# Mutating a minibinder against a DUF1640 domain-containing protein

The target, a DUF1640 domain-containing protein: MIDFEARLSKIETDVAAMKEKVSFFTVIYEKFDKTLEKLDERQNDDRKEMQTMIDELRTDLVQEMKSLREDMAEQHNIEKKKIEDLNKWRWLVMGGAVVVGWIISKLGLPFSVK

The starting binder, 83 residues long: SKEKEELLSAVEKNLATASKLQDKAIKIGQKVQASLATGDFSDDTVDSNVKNMKKAVKIMYIATKILVYAIKLLRKLYKLMAQ

In silico complex, binder last:
């Protein structure tokens, strides 16, 4: 049996966790960079290169995470409306059947259809 | 559907690869962080720390490109599910 929904839920959790790993690494880099800022100009080209890569990975990830949240919200709204429509129909059917059954019971009539 | 399963599997595979690379980059970064905390700022130690941090940043950059690609596949999957 394909457990599609469980796998999708794990993916969503994993993506969130991996975004936090990027944030954590960014903090490690920023502390490193501040430490080196005071030491020696000869490292400036390497620090600039690393900062450019950090800025790019942060920008790309933030933009794609925002777009993903929008796509997830759209799918959630569609599924929610489908469930709400089914529940409304089930309520009408179940409610009607209960009322009819209660009325038959009050009249004392056996329902002979098997 | 087959298309949805193929996308889901591709996302899982790419996330696994990116996660392993992230862990590698973080491990190297933490090693550099520990080295800086010792207070040893000799030229040889600073040069080693810069080389290691550059390696870690490059690995995290690659990991993030793979993560972004996996997210794009996941977005395609959600758009397909919204039909």
């Amino acid at each position: 049996m394909i457990d599609f929904e469980a796998r999708l839920s794990k993916i969503e959790t994993d993506v969130a966790a991996m975004k936090e790993k990027v944030s954590f690494f960014t903090v490690i880099y920023e502390k490193f960079d501040k430490t080196l800022e005071k030491l020696d100009e000869r490292q400036n080209d390497d620090r600039k290169e690393m900062q450019t890569m950090i800025d790019e990975l942060r920008t790309d990830l933030v933009q794609e995470m925002k777009s993903l949240r929008e796509d997830m919200a759209e799918q959630h709204n569609i599924e929610k409306k489908k469930i709400e429509d089914l529940n409304k129909w089930r309520w009408l059917v179940m409610g009607g059947a209960v009322v009819v059954g209660w009325i038959i019971s009050k009249l004392g009539l056996p329902f002979s259809v098997k | 559907s087959k298309e949805k399963e193929e996308l889901l599997s591709a996302v899982e595979k790419n996330l696994a690869t990116a996660s392993k690379l992230q862990d590698k980059a973080i491990k190297i970064g933490q090693k550099v962080q520990a080295s800086l905390a010792t207070g040893d700022f000799s030229d040889d130690t600073v040069d080693s720390n810069v080389k290691n941090m550059k390696k870690a940043v490059k690995i995290m950059y690659i990991a993030t490109k793979i993560l972004v690609y996996a997210i794009k596949l996941l977005r395609k999957l959600y758009k397909l599910m919204a039909q």

The site is long and almost entirely helical, mixing hydrophobic target residues such as F4, I11, F25 and F32 with charged ones such as R7, K21 and E64. The binder lies along it with two helices and a connecting loop.

All structures and outcomes here are model predictions, untested by experiment. Each candidate is made from and compared with the reference, the best design so far.

## S19T and R75G

Binder S19, in the first helix, touches target M18 and hydrogen-bonds to K21. Binder R75, in the second, forms salt bridges with target E64 and D71. Do S19T and R75G make the binder bind better?

No, predicted binding stays about the same, and neither is kept. Threonine preserves serine's contacts, while glycine gives up both salt bridges, suggesting that they contribute little overall.

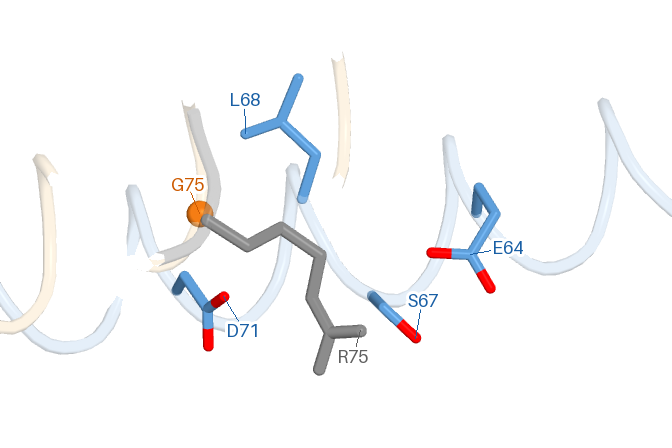
R75G beside target E64, S67, L68 and D71, with the old side chain gray, the new one orange and target residues blue. The close-ups each come from a single predicted structure, whose polar contacts are dashed; only those that persist from model to model count as bonds in the text.

## L8F

Binder L8, early in the first helix, rests against target F4, R7, L8 and I11. Is L8F an upgrade or a downgrade?

Neither; it is a predicted sideways move, so leucine stays. The ring meets the same residues, but binder K4 and L77 lose touch with target F4, perhaps offsetting any gain.

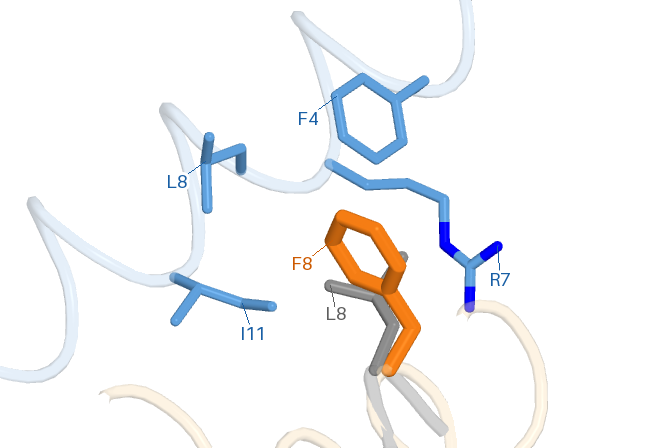
L8F among target F4, R7, L8 and I11.

## S19N and A82K

Binder S19 contacts target M18 and K21, while the backbone of binder A82, near the C-terminus, hydrogen-bonds to target Q75. With S19N and A82K, is binding up, down or flat?

Flat, by prediction, leaving the reference unchanged. Asparagine maintains serine's contacts. Lysine trades the backbone bond for a salt bridge to target E74 and contact with I78, apparently an even exchange.

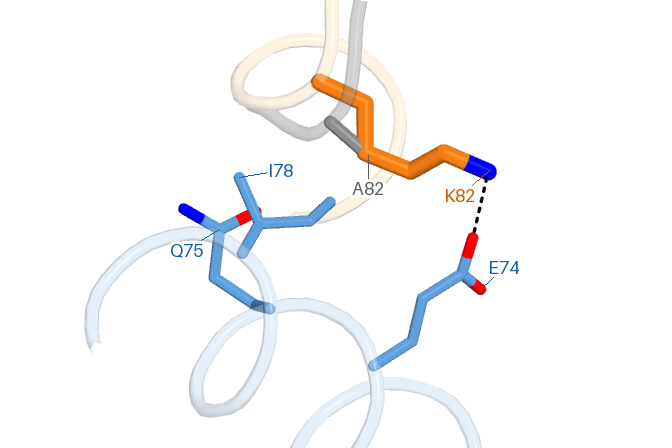
A82K near target E74, Q75 and I78.

## A25G and L67F

Binder A25, in the first helix, touches target F25, and binder L67, in the second, meets target M18 and L61. Do A25G and L67F enhance binding?

No, modelled binding is essentially unaltered, and both are dropped. Glycine hardly reaches target F25. The new ring adds target V15 and K19, but binder I71 loses V15, so packing may simply be redistributed.

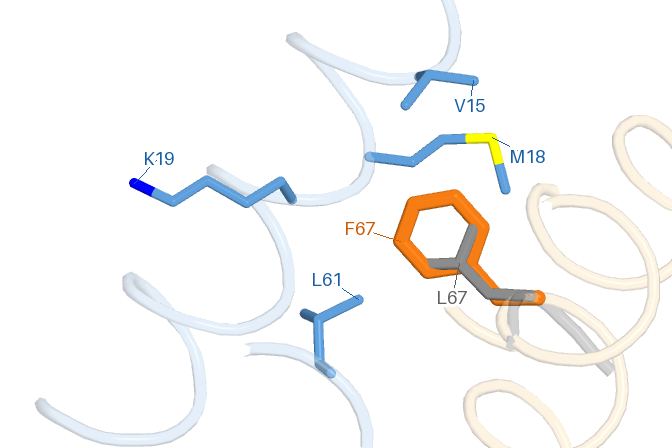
L67F with target V15, M18, K19 and L61.

## V68A

Binder V68, in the second helix, lies against target D60 and E64. Would V68A hurt the binder's grip?

No, binding is expected to hold steady, and the reference stands. Alanine only grazes target E64, which also loses its salt bridge to binder R75. Hydrophobic contact with these acidic residues is probably worth little.

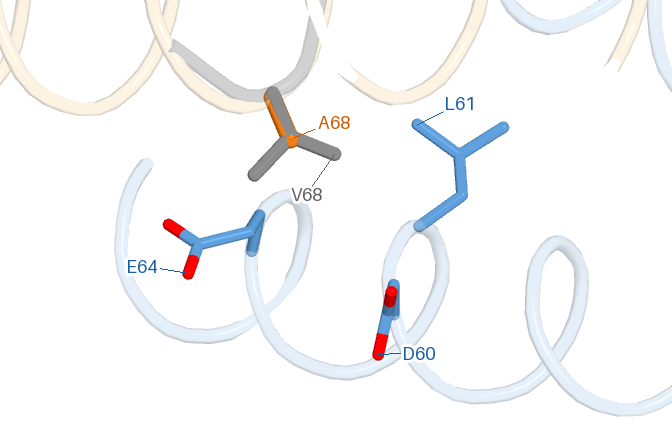
V68A opposite target D60, L61 and E64.

## K79H

Binder K79, late in the second helix, only brushes target D71. Does K79H improve binding?

No, computed binding is about the same, and lysine remains. Histidine makes equally faint contact, so this position seems peripheral.

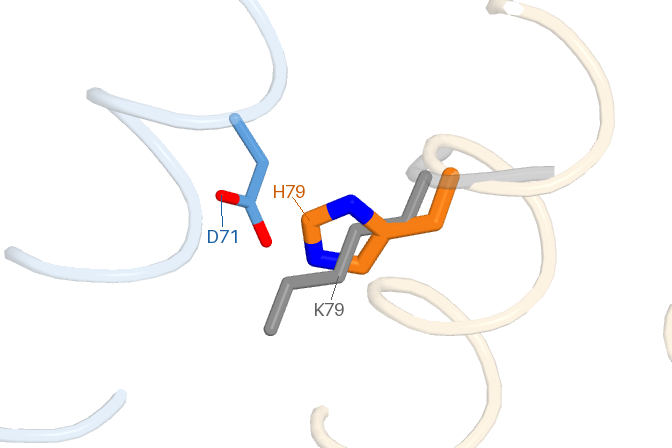
K79H near target D71.

## R75H

Binder R75 pairs with target E64 and D71 and leans on S67 and L68. Is R75H a step up or down for binding?

Neither; the prediction is level, and arginine stays. Histidine replaces the salt bridges with hydrogen bonds and still touches target S67 and L68. As with glycine, the positive charge appears dispensable.

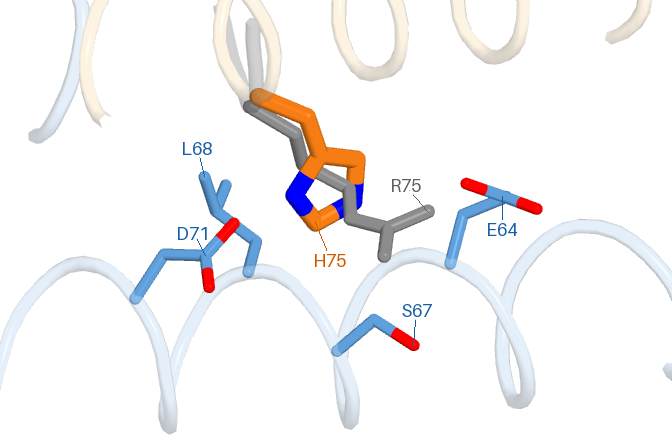
R75H beside target E64, S67, L68 and D71.

## M81L

Binder M81, near the second helix's end, touches target F4, L8 and Q75. Does M81L send binding up or down, or leave it flat?

Flat in the model, so it is not adopted. Leucine retains only target F4, while binder M60 picks up target L57. Methionine's longer reach seems unnecessary.

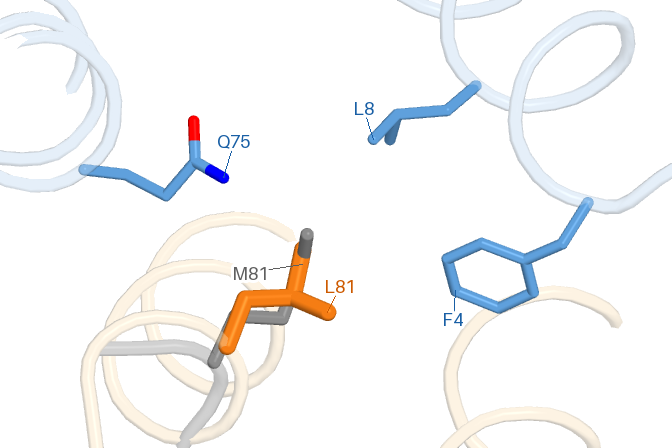
M81L with target F4, L8 and Q75.

## F41Y and M53F

Binder F41, in the loop, sits against target T35 and L39. Binder M53, in the second helix, meets target Y29, F32 and M50. Do F41Y and M53F enhance binding?

Yes, they enhance predicted binding, and this candidate becomes the reference. Tyrosine keeps the loop's contacts, while binder F53 adds target F25 and I28 to methionine's partners. Binder N49, V50 and Y61 gain contacts, though A25 and M81 lose some. A rigid ring plausibly fills this aromatic patch better, but neither mutation is tried alone, so the credit belongs to the pair.

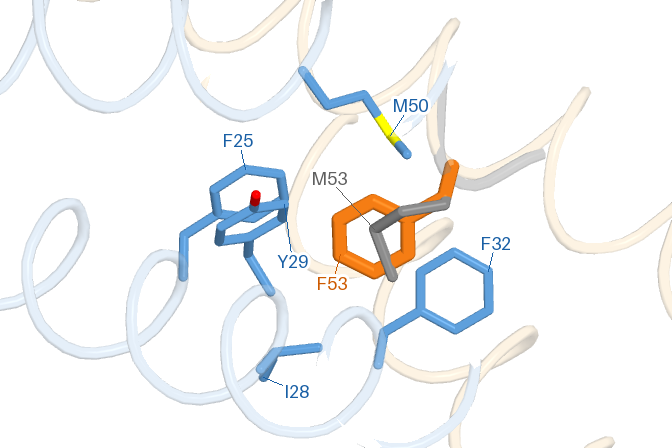
M53F among target F25, I28, Y29, F32 and M50.

## Q33A and R75W

Binder Q33, in the first helix, skims target I28 and K31, while binder R75 bridges to target E64 and D71. Would Q33A and R75W hurt the grip?

Yes, they are predicted to weaken it and are discarded. Alanine has no lasting contact, tryptophan touches only target L68, and binder I71, L74 and Y78 each lose a contact. Since glycine is tolerated at 75, disruptive bulk is a likelier cause than missing salt bridges, although Q33A may contribute.

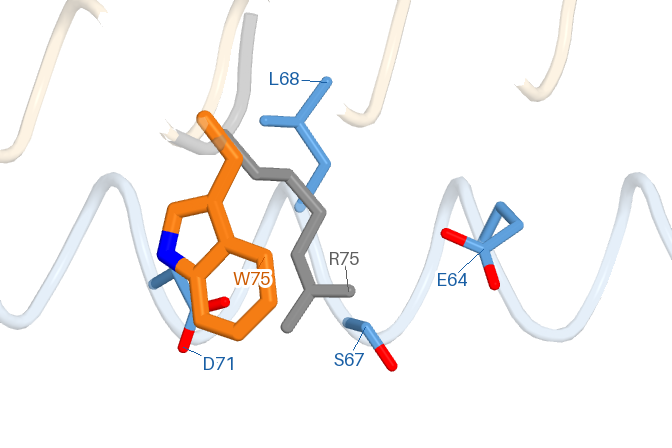
R75W beside target E64, S67, L68 and D71.

## A56R and A82D

In the binder's second helix, A56 touches target F25 and A82 makes its backbone bond to target Q75. Does the binder bind better with A56R and A82D?

No, predicted binding is far worse, and both alanines stay. Arginine still touches target F25, but binder I26 loses target F24 and F25, and binder S19 loses its bond to target K21. Aspartate sits close to target E74, another negative charge. Crowding at 56, repulsion at 82 (where lysine is tolerated), or both could be responsible.

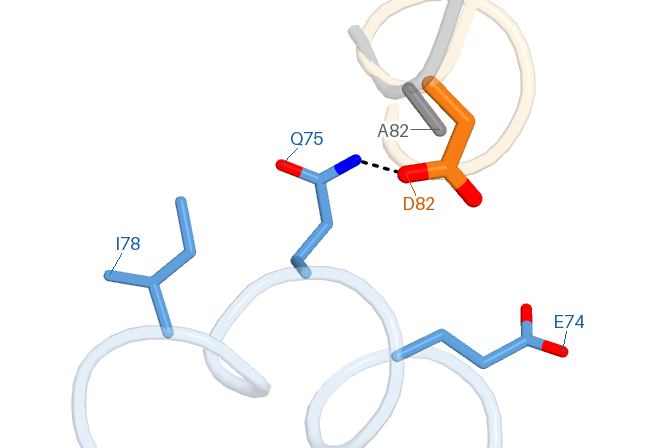
A82D near target E74, Q75 and I78.

## V57A

Binder V57, in the second helix, nestles among target F25, M50, M53 and I54. Is V57A an upgrade or a downgrade?

A predicted downgrade, so valine is retained. Alanine reaches only target F25, and binder Y61 loses target L57. Removing two methyl groups probably leaves this hydrophobic pocket underfilled.

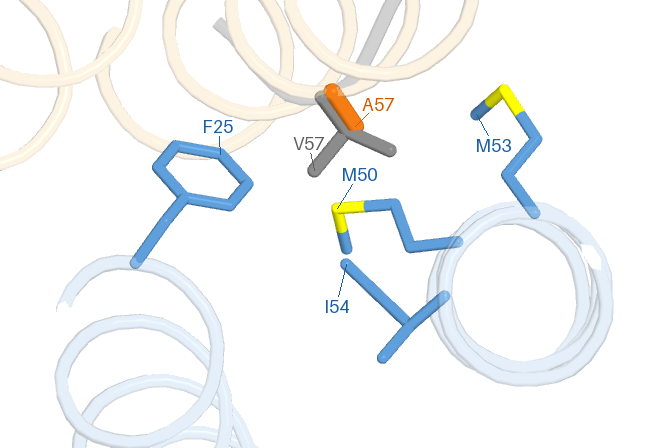
V57A among target F25, M50, M53 and I54.

## N49F

Binder N49, early in the second helix, touches target F32 in the reference. Is binding up, down or flat with N49F?

Down, by prediction, and the mutation is dropped. The ring scarcely meets target F32, and binder Y41, V46 and F53 each lose a contact, although Q30 and Q33 gain some. The larger residue may unsettle its neighbours' packing.

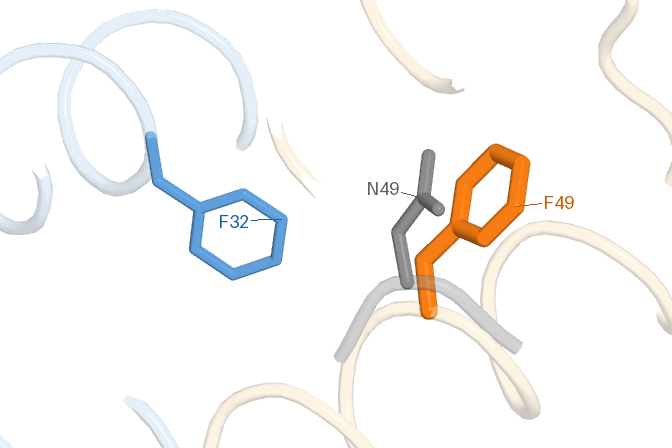
N49F beside target F32.

## F53Y

Binder F53 is surrounded by target F25, I28, Y29, F32 and M50. Does F53Y enhance binding?

No, it reduces modelled binding, so phenylalanine stays. Tyrosine keeps those partners and adds a hydrogen bond to the backbone of target Y29, so the contacts do not explain the decline. Burying the hydroxyl may cost more than that bond repays.

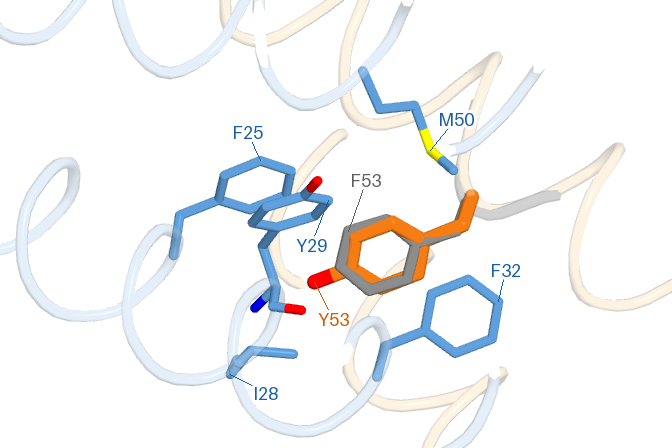
F53Y among target F25, I28, Y29, F32 and M50.

## Q30F

Binder Q30, in the first helix, makes only glancing contact with target F24 and I28. Would Q30F loosen the grip?

No, predicted binding holds steady, and the reference is unchanged. The ring settles against both residues, and binder A25 regains target F25, yet this added packing brings no evident benefit.

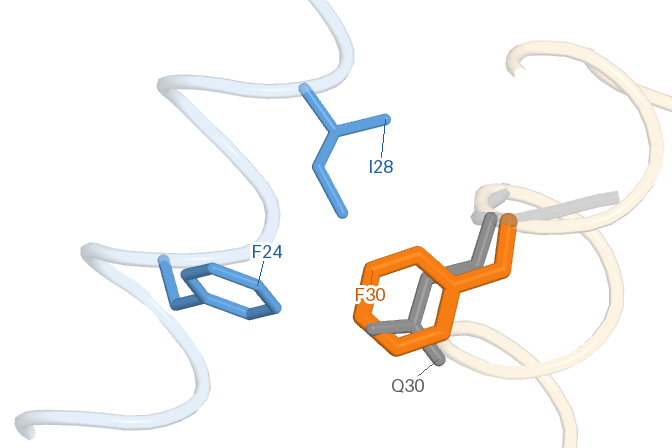
Q30F with target F24 and I28.

## L36M

Binder L36, late in the first helix, rests on target F32 and T35. Does L36M make the binder bind better?

Yes, predicted binding goes up, and this candidate becomes the reference. Methionine touches the same residues, so the contacts leave the gain unexplained. Its flexible, unbranched chain may fit them more comfortably.

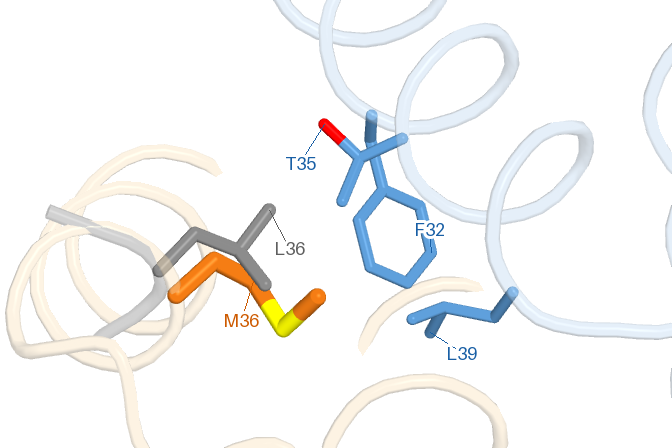
L36M beside target F32, T35 and L39.

## What does this target want from a binder?

The best design overall carries L36M, F41Y and M53F: SKEKEELLSAVEKNLATASKLQDKAIKIGQKVQASMATGDYSDDTVDSNVKNFKKAVKIMYIATKILVYAIKLLRKLYKLMAQ

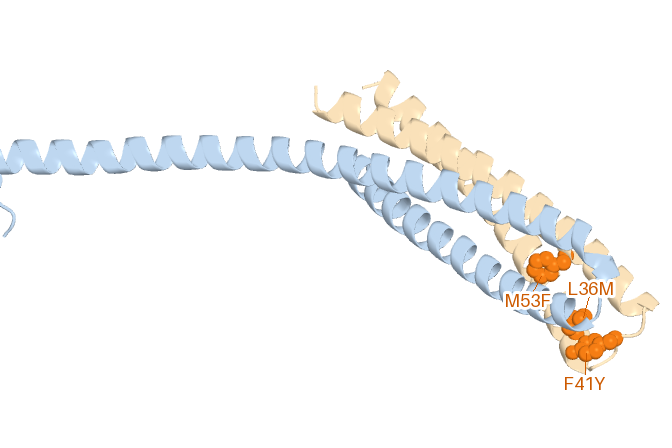
The final complex, with the target pale blue, the binder pale orange and side chains that differ from the start as orange spheres.

The predictions favor closely fitted hydrophobic side chains around target F25, F32 and M50. On the binder, that means phenylalanine over tyrosine at 53, valine over alanine at 57 and methionine over leucine at 36. Tyrosine is accommodated at 41, though its separate contribution is unknown.

Binder L15, I26, Y61 and Y78 extend the packing, while E5, D23, D47 and K54 supply salt bridges, but none of these is varied. Binder positions 8, 19, 30, 68, 79 and 81 accept the mutations tried without predicted gain.

The predictions disfavor an aromatic ring at binder position 49, tryptophan at 75 combined with alanine at 33, and especially arginine at 56 combined with aspartate at 82. A good fit in the central hydrophobic patch appears to matter more than extra contacts elsewhere.